A minibinder against the microcompartment shell protein EutS

The starting design is an 84-residue minibinder that lays five strands against EutS, a bacterial microcompartment shell protein from Escherichia coli. All structures here are computed, and every verdict on binding is a prediction drawn from a modeled interface, not a measurement.

Target sequence: MDKERIIQEFVPGKQVTLAHLIAHPGEELAKKIGVPDAGAIGIMTLTPGETAMIAGDLALKAADVHIGFLDRFSGALVIYGSVGAVEEALSQTVSGLGRLLNYTLCEMTKS

Starting binder: GRVLVLRGSRLVSNPPEGVTTPRELARYLIREARREGYEILLVIEQRNAALIIAEKDDYEVIIVIYRDLSGRLLYIRAELEIVN

In silico complex, binder last:
């Protein structure tokens, strides 16, 4: 048996696995991620990975934010905008996934 | 802006022996990424999940670590090409 097993037919349960806000990211971090002049960065990871598309749509409709990147395979979503907008977008997206689609949620963290 | 094009991804369900937490797995995967020549851009670590973003040349790797609903420690590694 290999040390590392790849599961091709595994379908993950519906989860928000990470939700995090970085307020006033440093210039070096913002440049490296490709979100210059962001007041805040919002980060979510979700399963199944395709949920990142749903989460991105919910976030864009909830507040004045932009998508930094969205990867439907890893389930990673990065948004950016002002601190208030990012906080609102993350909060509404997590709540929406739980309320509308029965996702298991996680606590939002901040740094 | 940047455009990211998927080159490949995989889900791994059997972390290295002795690695039992998202933090431990993140540390292991960061060491592996650095050995492969990646620069770590972002690390978010939580009790039950972690995210690592790393970059080398025109490639970006996103590693998502989490516990599934049964409590198993898993990670997804996606490799993306940066196209300008």
């Amino acid at each position: 048996m290999d040390k590392e097993r790849i599961i091709q037919e595994f379908v993950p349960g519906k989860q928000v696995t990470l939700a995090h806000l970085i307020a006033h990211p440093g210039e070096e971090l913002a440049k490296k991620i490709g979100v210059p002049d962001a007041g805040a960065i919002g980060i979510m990871t979700l399963t199944p990975g395709e949920t990142a598309m749903i989460a991105g749509d919910l976030a864009l409709k909830a507040a004045d934010v932009h998508i930094g990147f969205l990867d439907r395979f890893s389930g990673a979503l990065v948004i950016y905008g002002s601190v208030g907008a990012v906080e609102e977008a993350l909060s509404q997206t997590v709540s929406g996934l739980g309320r509308l689609l029965n996702y298991t949620l996680c606590e939002m963290t901040k740094s | 802006g940047r455009v990211l094009v998927l080159r490949g991804s995989r889900l791994v369900s059997n972390p290295p022996e002795g690695v039992t937490t998202p933090r431990e797995l993140a540390r292991y995967l960061i060491r592996e990424a650095r050995r492969e020549g990646y620069e770590i851009l972002l690390v978010i670590e939580q009790r039950n999940a972690a995210l690592i973003i790393a970059e080398k040349d025109d490639y970006e790797v996103i590693i998502v670590i989490y516990r599934d609903l049964s409590g198993r420690l898993l990670y997804i590694r996606a490799e993306l090409e940066i196209v300008n």

At the center, binder I44, A49, L51, V64 and Y66 cover a surface formed by target T17, L18, H20, I43, T45 and T47. Binder L4, I53 and I62 gather around target F69, while binder L11 and L74 meet target F10. At the edges, the binder's backbone at R67 and L69 hydrogen-bonds to target Q15, and binder E39 forms a salt bridge with target K32. Each mutant is made from the best binder so far, the incumbent, and compared with it.

Swap in D68->S and the binder is predicted to bind much like the starting design. In strand 4, aspartate and serine alike only graze target F10 and Q15, so the charge appears to matter little. The mutation is not kept.

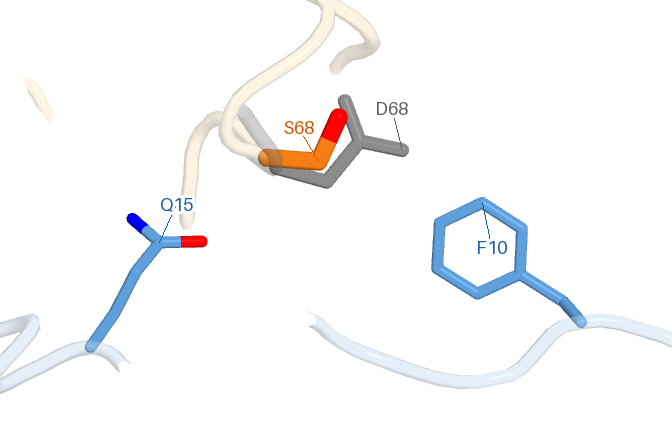
D68->S beside target F10 and Q15, with the old side chain gray, the new one orange and target residues blue. Dashes in these pictures mark polar contacts in a single prediction; the text counts only contacts that most of the models share.

All told, the S9->A + I44->V mutant is expected to bind no differently. Binder position 9 loses a marginal contact with target F73. In strand 2, the shorter valine lets go of target I43 but still rests on L18 and H20, which may be enough. The incumbent stays.

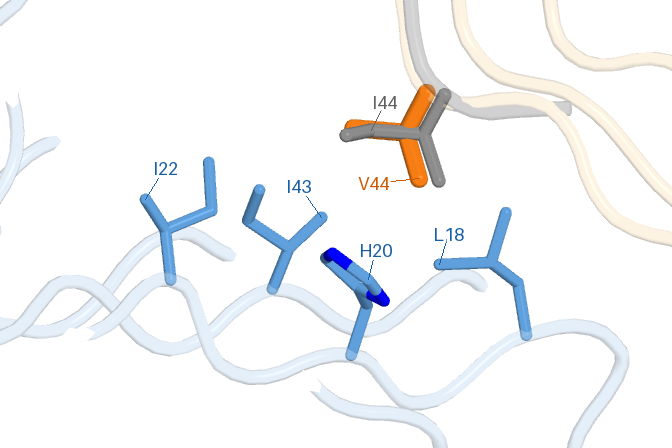
I44->V with target L18, H20, I22 and I43.

For the binder carrying R10->H + L42->W, predicted association is strongly disfavored relative to the incumbent. Histidine replaces a salt bridge to target E4 with a hydrogen bond. Where leucine in strand 2 meets only target L29, tryptophan also reaches I33, I43, F69 and V78, yet the salt bridge from binder E39 to target K32 disappears, as does the contact of binder I62 with target F69. The large ring may disturb its neighbors, although either mutation could be responsible. Both are dropped.

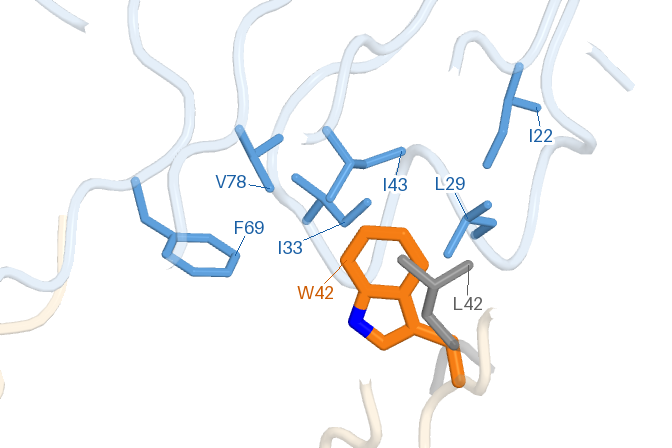
L42->W among target L29, I33, I43, F69 and V78.

Swap in E39->W + Y66->W and the design ends up a weaker binder in the model. Binder W39 gives up the salt bridge to target K32 and finds no lasting partner. Binder W66 retains target T17 and T47 and adds P12. The lost charge pair is the likelier cost, though it is not tested alone, and the incumbent stands.

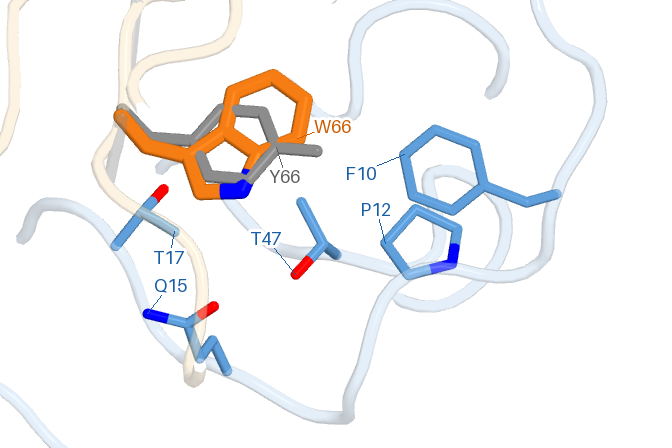
Y66->W near target P12, T17 and T47.

All told, the R2->L + A78->S mutant is predicted to bind more strongly, and it becomes the incumbent. Alanine in strand 5 scarcely reaches target D71 and S74, whereas serine hydrogen-bonds to D71 and to the backbone of S74. A small hydroxyl seems well matched to this polar spot. In the binder's opening loop, leucine makes no persistent contact, but it removes a positive charge from near target K32, so the credit cannot be assigned to serine alone.

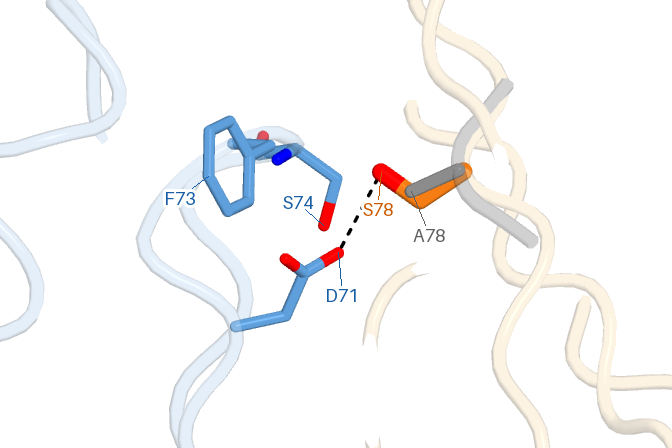
A78->S beside target D71, F73 and S74.

For the binder carrying L2->N, computed association is on par with the incumbent. Neither residue settles against the target in this background, which may explain the indifference to polarity. Leucine stays.

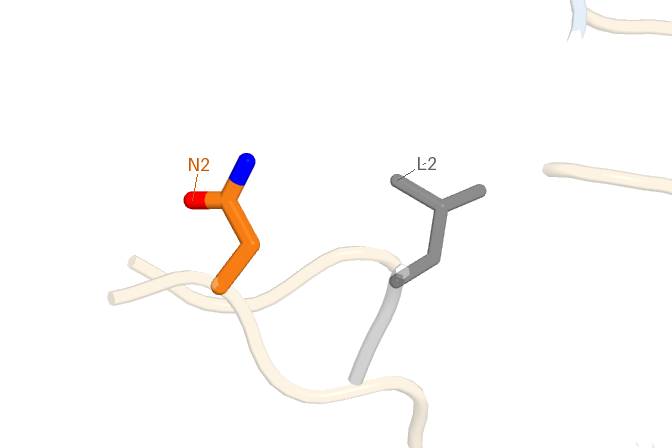
L2->N, with the old binder laid onto the new pose and no target residue close enough to draw.

Swap in L42->M + S78->K and predicted binding is far weaker, so the pair is discarded. In the incumbent, binder L42 touches target L29 and binder S78 bonds to target D71 and S74. The mutant cannot be placed reliably on the target, leaving its contacts unknown. Lysine may be too long for the site despite its complementary charge, but methionine cannot be ruled out.

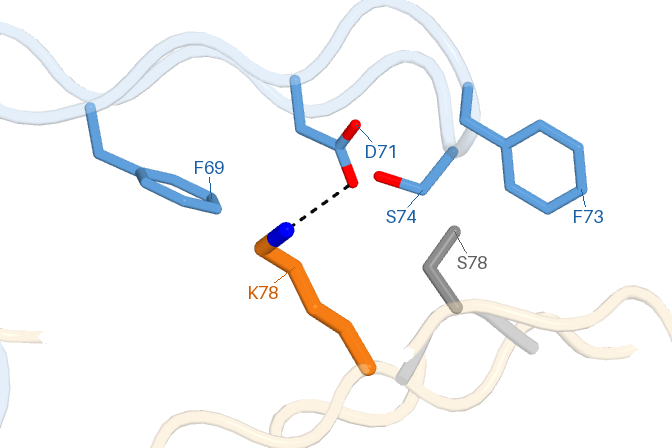
S78->K with target F69, D71, F73 and S74.

All told, the G1->T + L4->I mutant shows no clear change in modeled binding. Binder position 1 stays free of the target, and the branched isoleucine in strand 1 loses leucine's contact with target F69. That contact seems dispensable, perhaps because other binder residues also cover the ring. Neither mutation is retained.

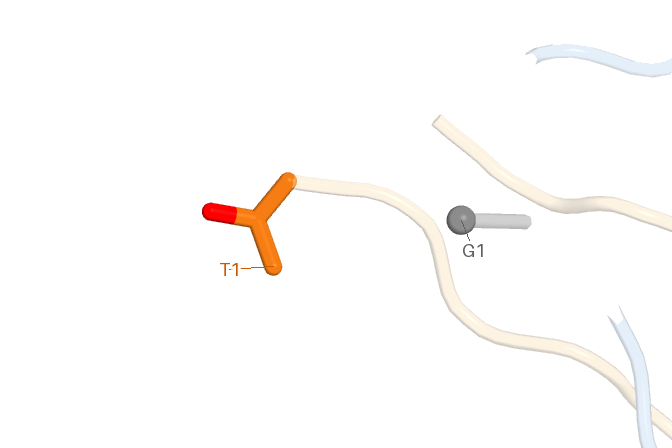
G1->T, with the old binder superposed on the new pose and no target residue near enough to show.

For the binder carrying L41->Y, predicted association is favored over the incumbent, which it replaces. Leucine in strand 2 lies against target K32 alone, while tyrosine spans both L29 and K32 on the target helix. A salt bridge also forms between binder E55 and target K32. The broad ring plausibly covers the helix better and helps position the lysine.

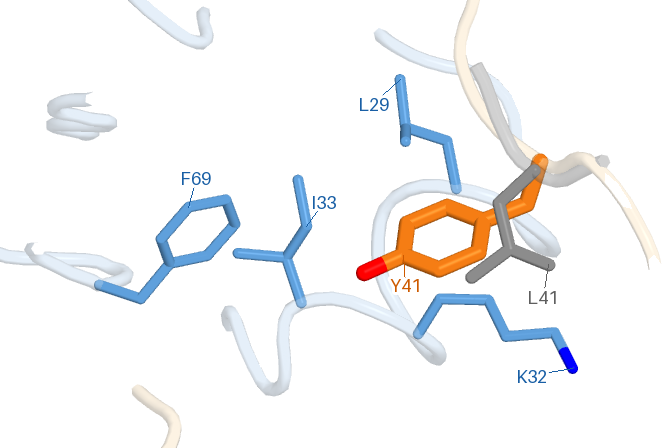
L41->Y with target L29, K32, I33 and F69.

Swap in L6->P + L80->M and the binder is expected to bind just like the incumbent. Proline preserves the contact with target F73, even though it often disrupts strands, and methionine skims target D71 as leucine does. The pair is not carried forward.

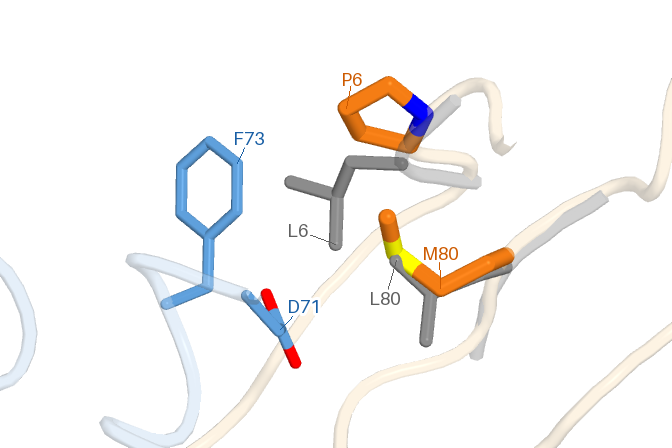
L6->P + L80->M near target D71 and F73.

All told, the Y41->L + S78->A mutant binds more weakly in the prediction and is set aside. These reversions remove position 41's contact with target L29, the salt bridge from binder E55, and the hydrogen bonds to target D71 and S74. The result supports the joint value of tyrosine and serine without dividing it between them.

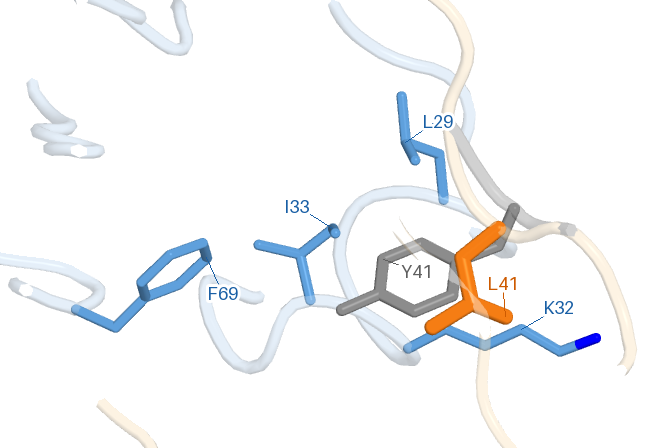
Y41->L beside target L29, K32, I33 and F69.

For the binder carrying Y41->L + Y66->F, modeled association is level with the incumbent, which remains. Leucine again loses target L29, while phenylalanine in strand 4 keeps target T17 and T47 and gains P12. The added packing may offset the loss at position 41, but phenylalanine is not tested alone. The hydroxyl of binder Y66 appears inessential.

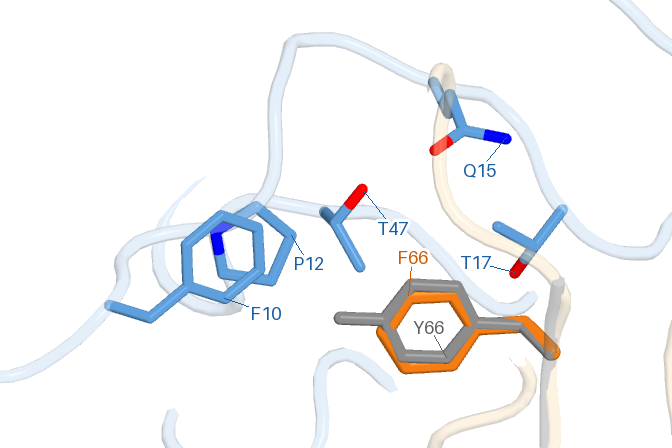
Y66->F near target P12, T17 and T47.

Swap in A50->I and predicted binding ends up about the same. Either side chain at this strand 3 position only brushes target L18, so the extra bulk apparently finds little to cover. Alanine stays.

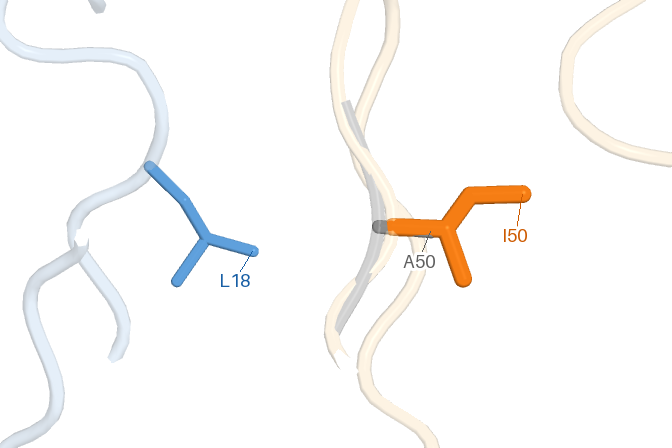
A50->I beside target L18.

All told, the Y41->H + A50->I mutant is computed to bind more weakly and is dropped. Histidine touches target K32 and hydrogen-bonds to its backbone but no longer reaches L29, and binder L2 loses contacts that it makes in the incumbent. Since A50->I is neutral alone and still only brushes target L18, histidine is the probable cause. A smaller, more polar ring seems a poorer cover for this helix.

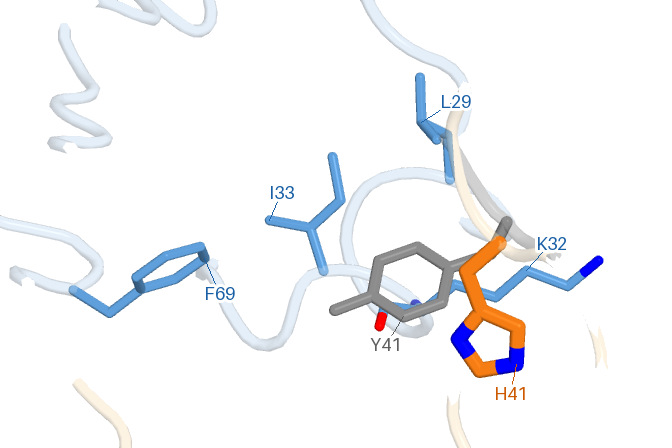
Y41->H with target L29, K32, I33 and F69.

For the binder carrying L2->N + D68->A, association is predicted to be disfavored, and the incumbent holds. In the present incumbent, binder L2 nestles against target I33 and F69 and makes a backbone hydrogen bond with target G68. Asparagine does none of this, and binder Y41 also slips off target L29. Alanine loses only a faint contact with target F10. The once neutral L2->N may matter now that the loop is engaged, although a cost from D68->A remains possible.

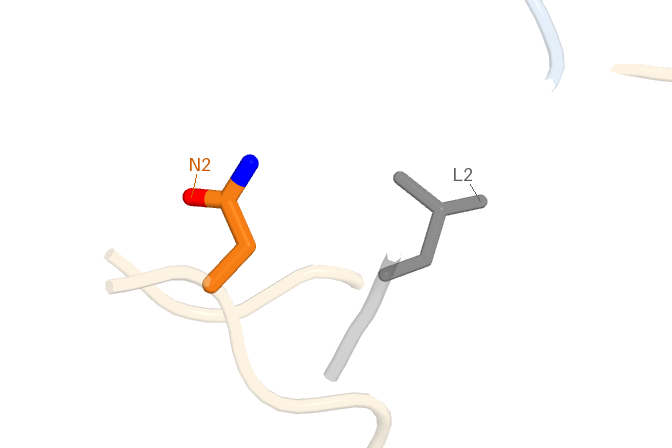
L2->N, with the old binder overlaid on the new pose and no target residue within drawing distance.

Swap in S13->T + L80->N and the design ends up a slightly stronger predicted binder, becoming the incumbent. Binder loop position 13 has no stable target contact before or after, position 80 stays at the fringe of target D71, and binder S78 loses its bond to the backbone of target S74. The contacts do not explain this small gain.

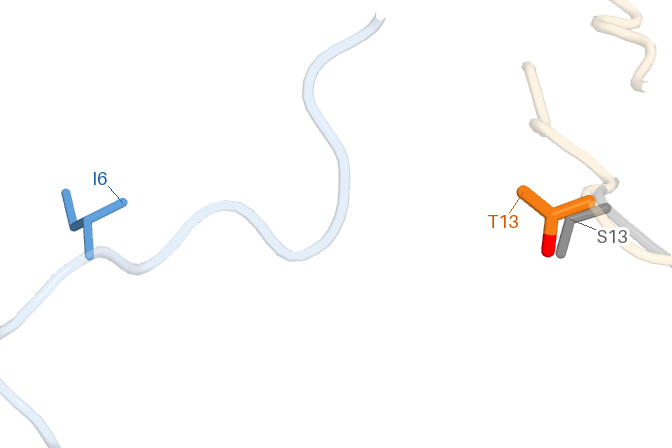
S13->T near target I6.

The best design overall carries R2->L + S13->T + L41->Y + A78->S + L80->N. Its interface is modeled with confidence, and its predicted binding is far better than that of the starting design.

Final binder: GLVLVLRGSRLVTNPPEGVTTPRELARYLIREARREGYEIYLVIEQRNAALIIAEKDDYEVIIVIYRDLSGRLLYIRSENEIVN

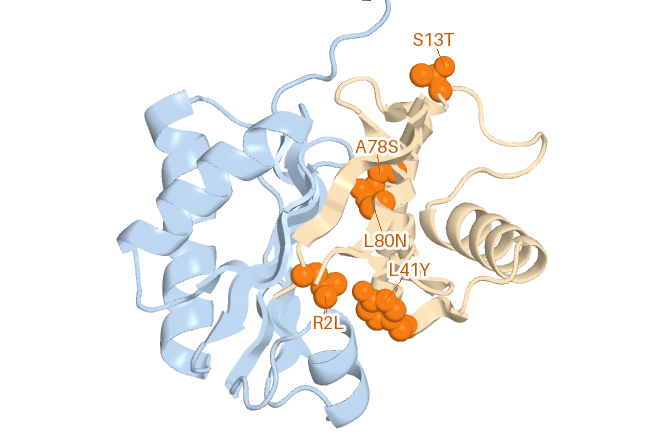
The whole final complex, with the target pale blue, the binder pale orange and the side chains that differ from the start as orange spheres.

Against EutS, the predictions favor a largely nonpolar sheet with polar partners at its edges. Aliphatic side chains at binder positions 44, 49, 51, 53, 62 and 64 cover the target strands around L18, T45 and F69, though most of these go unvaried. An aromatic ring at binder 66 lies over target T17 and T47. The clearest preference is for tyrosine at binder 41, against target L29 and K32, with glutamates at binder 39 and 55 pairing with that lysine. Serine at binder 78, facing target D71, and leucine at binder 2, near target I33 and F69, are favored as a pair.

The predictions argue against histidine at binder 41. Less certainly, because each comes with a second mutation, they discourage tryptophan at 42, lysine at 78, loss of the acid at 39 and asparagine in an engaged loop at 2. Extra bulk offers no predicted advantage in itself, especially where new contacts come at the expense of existing ones.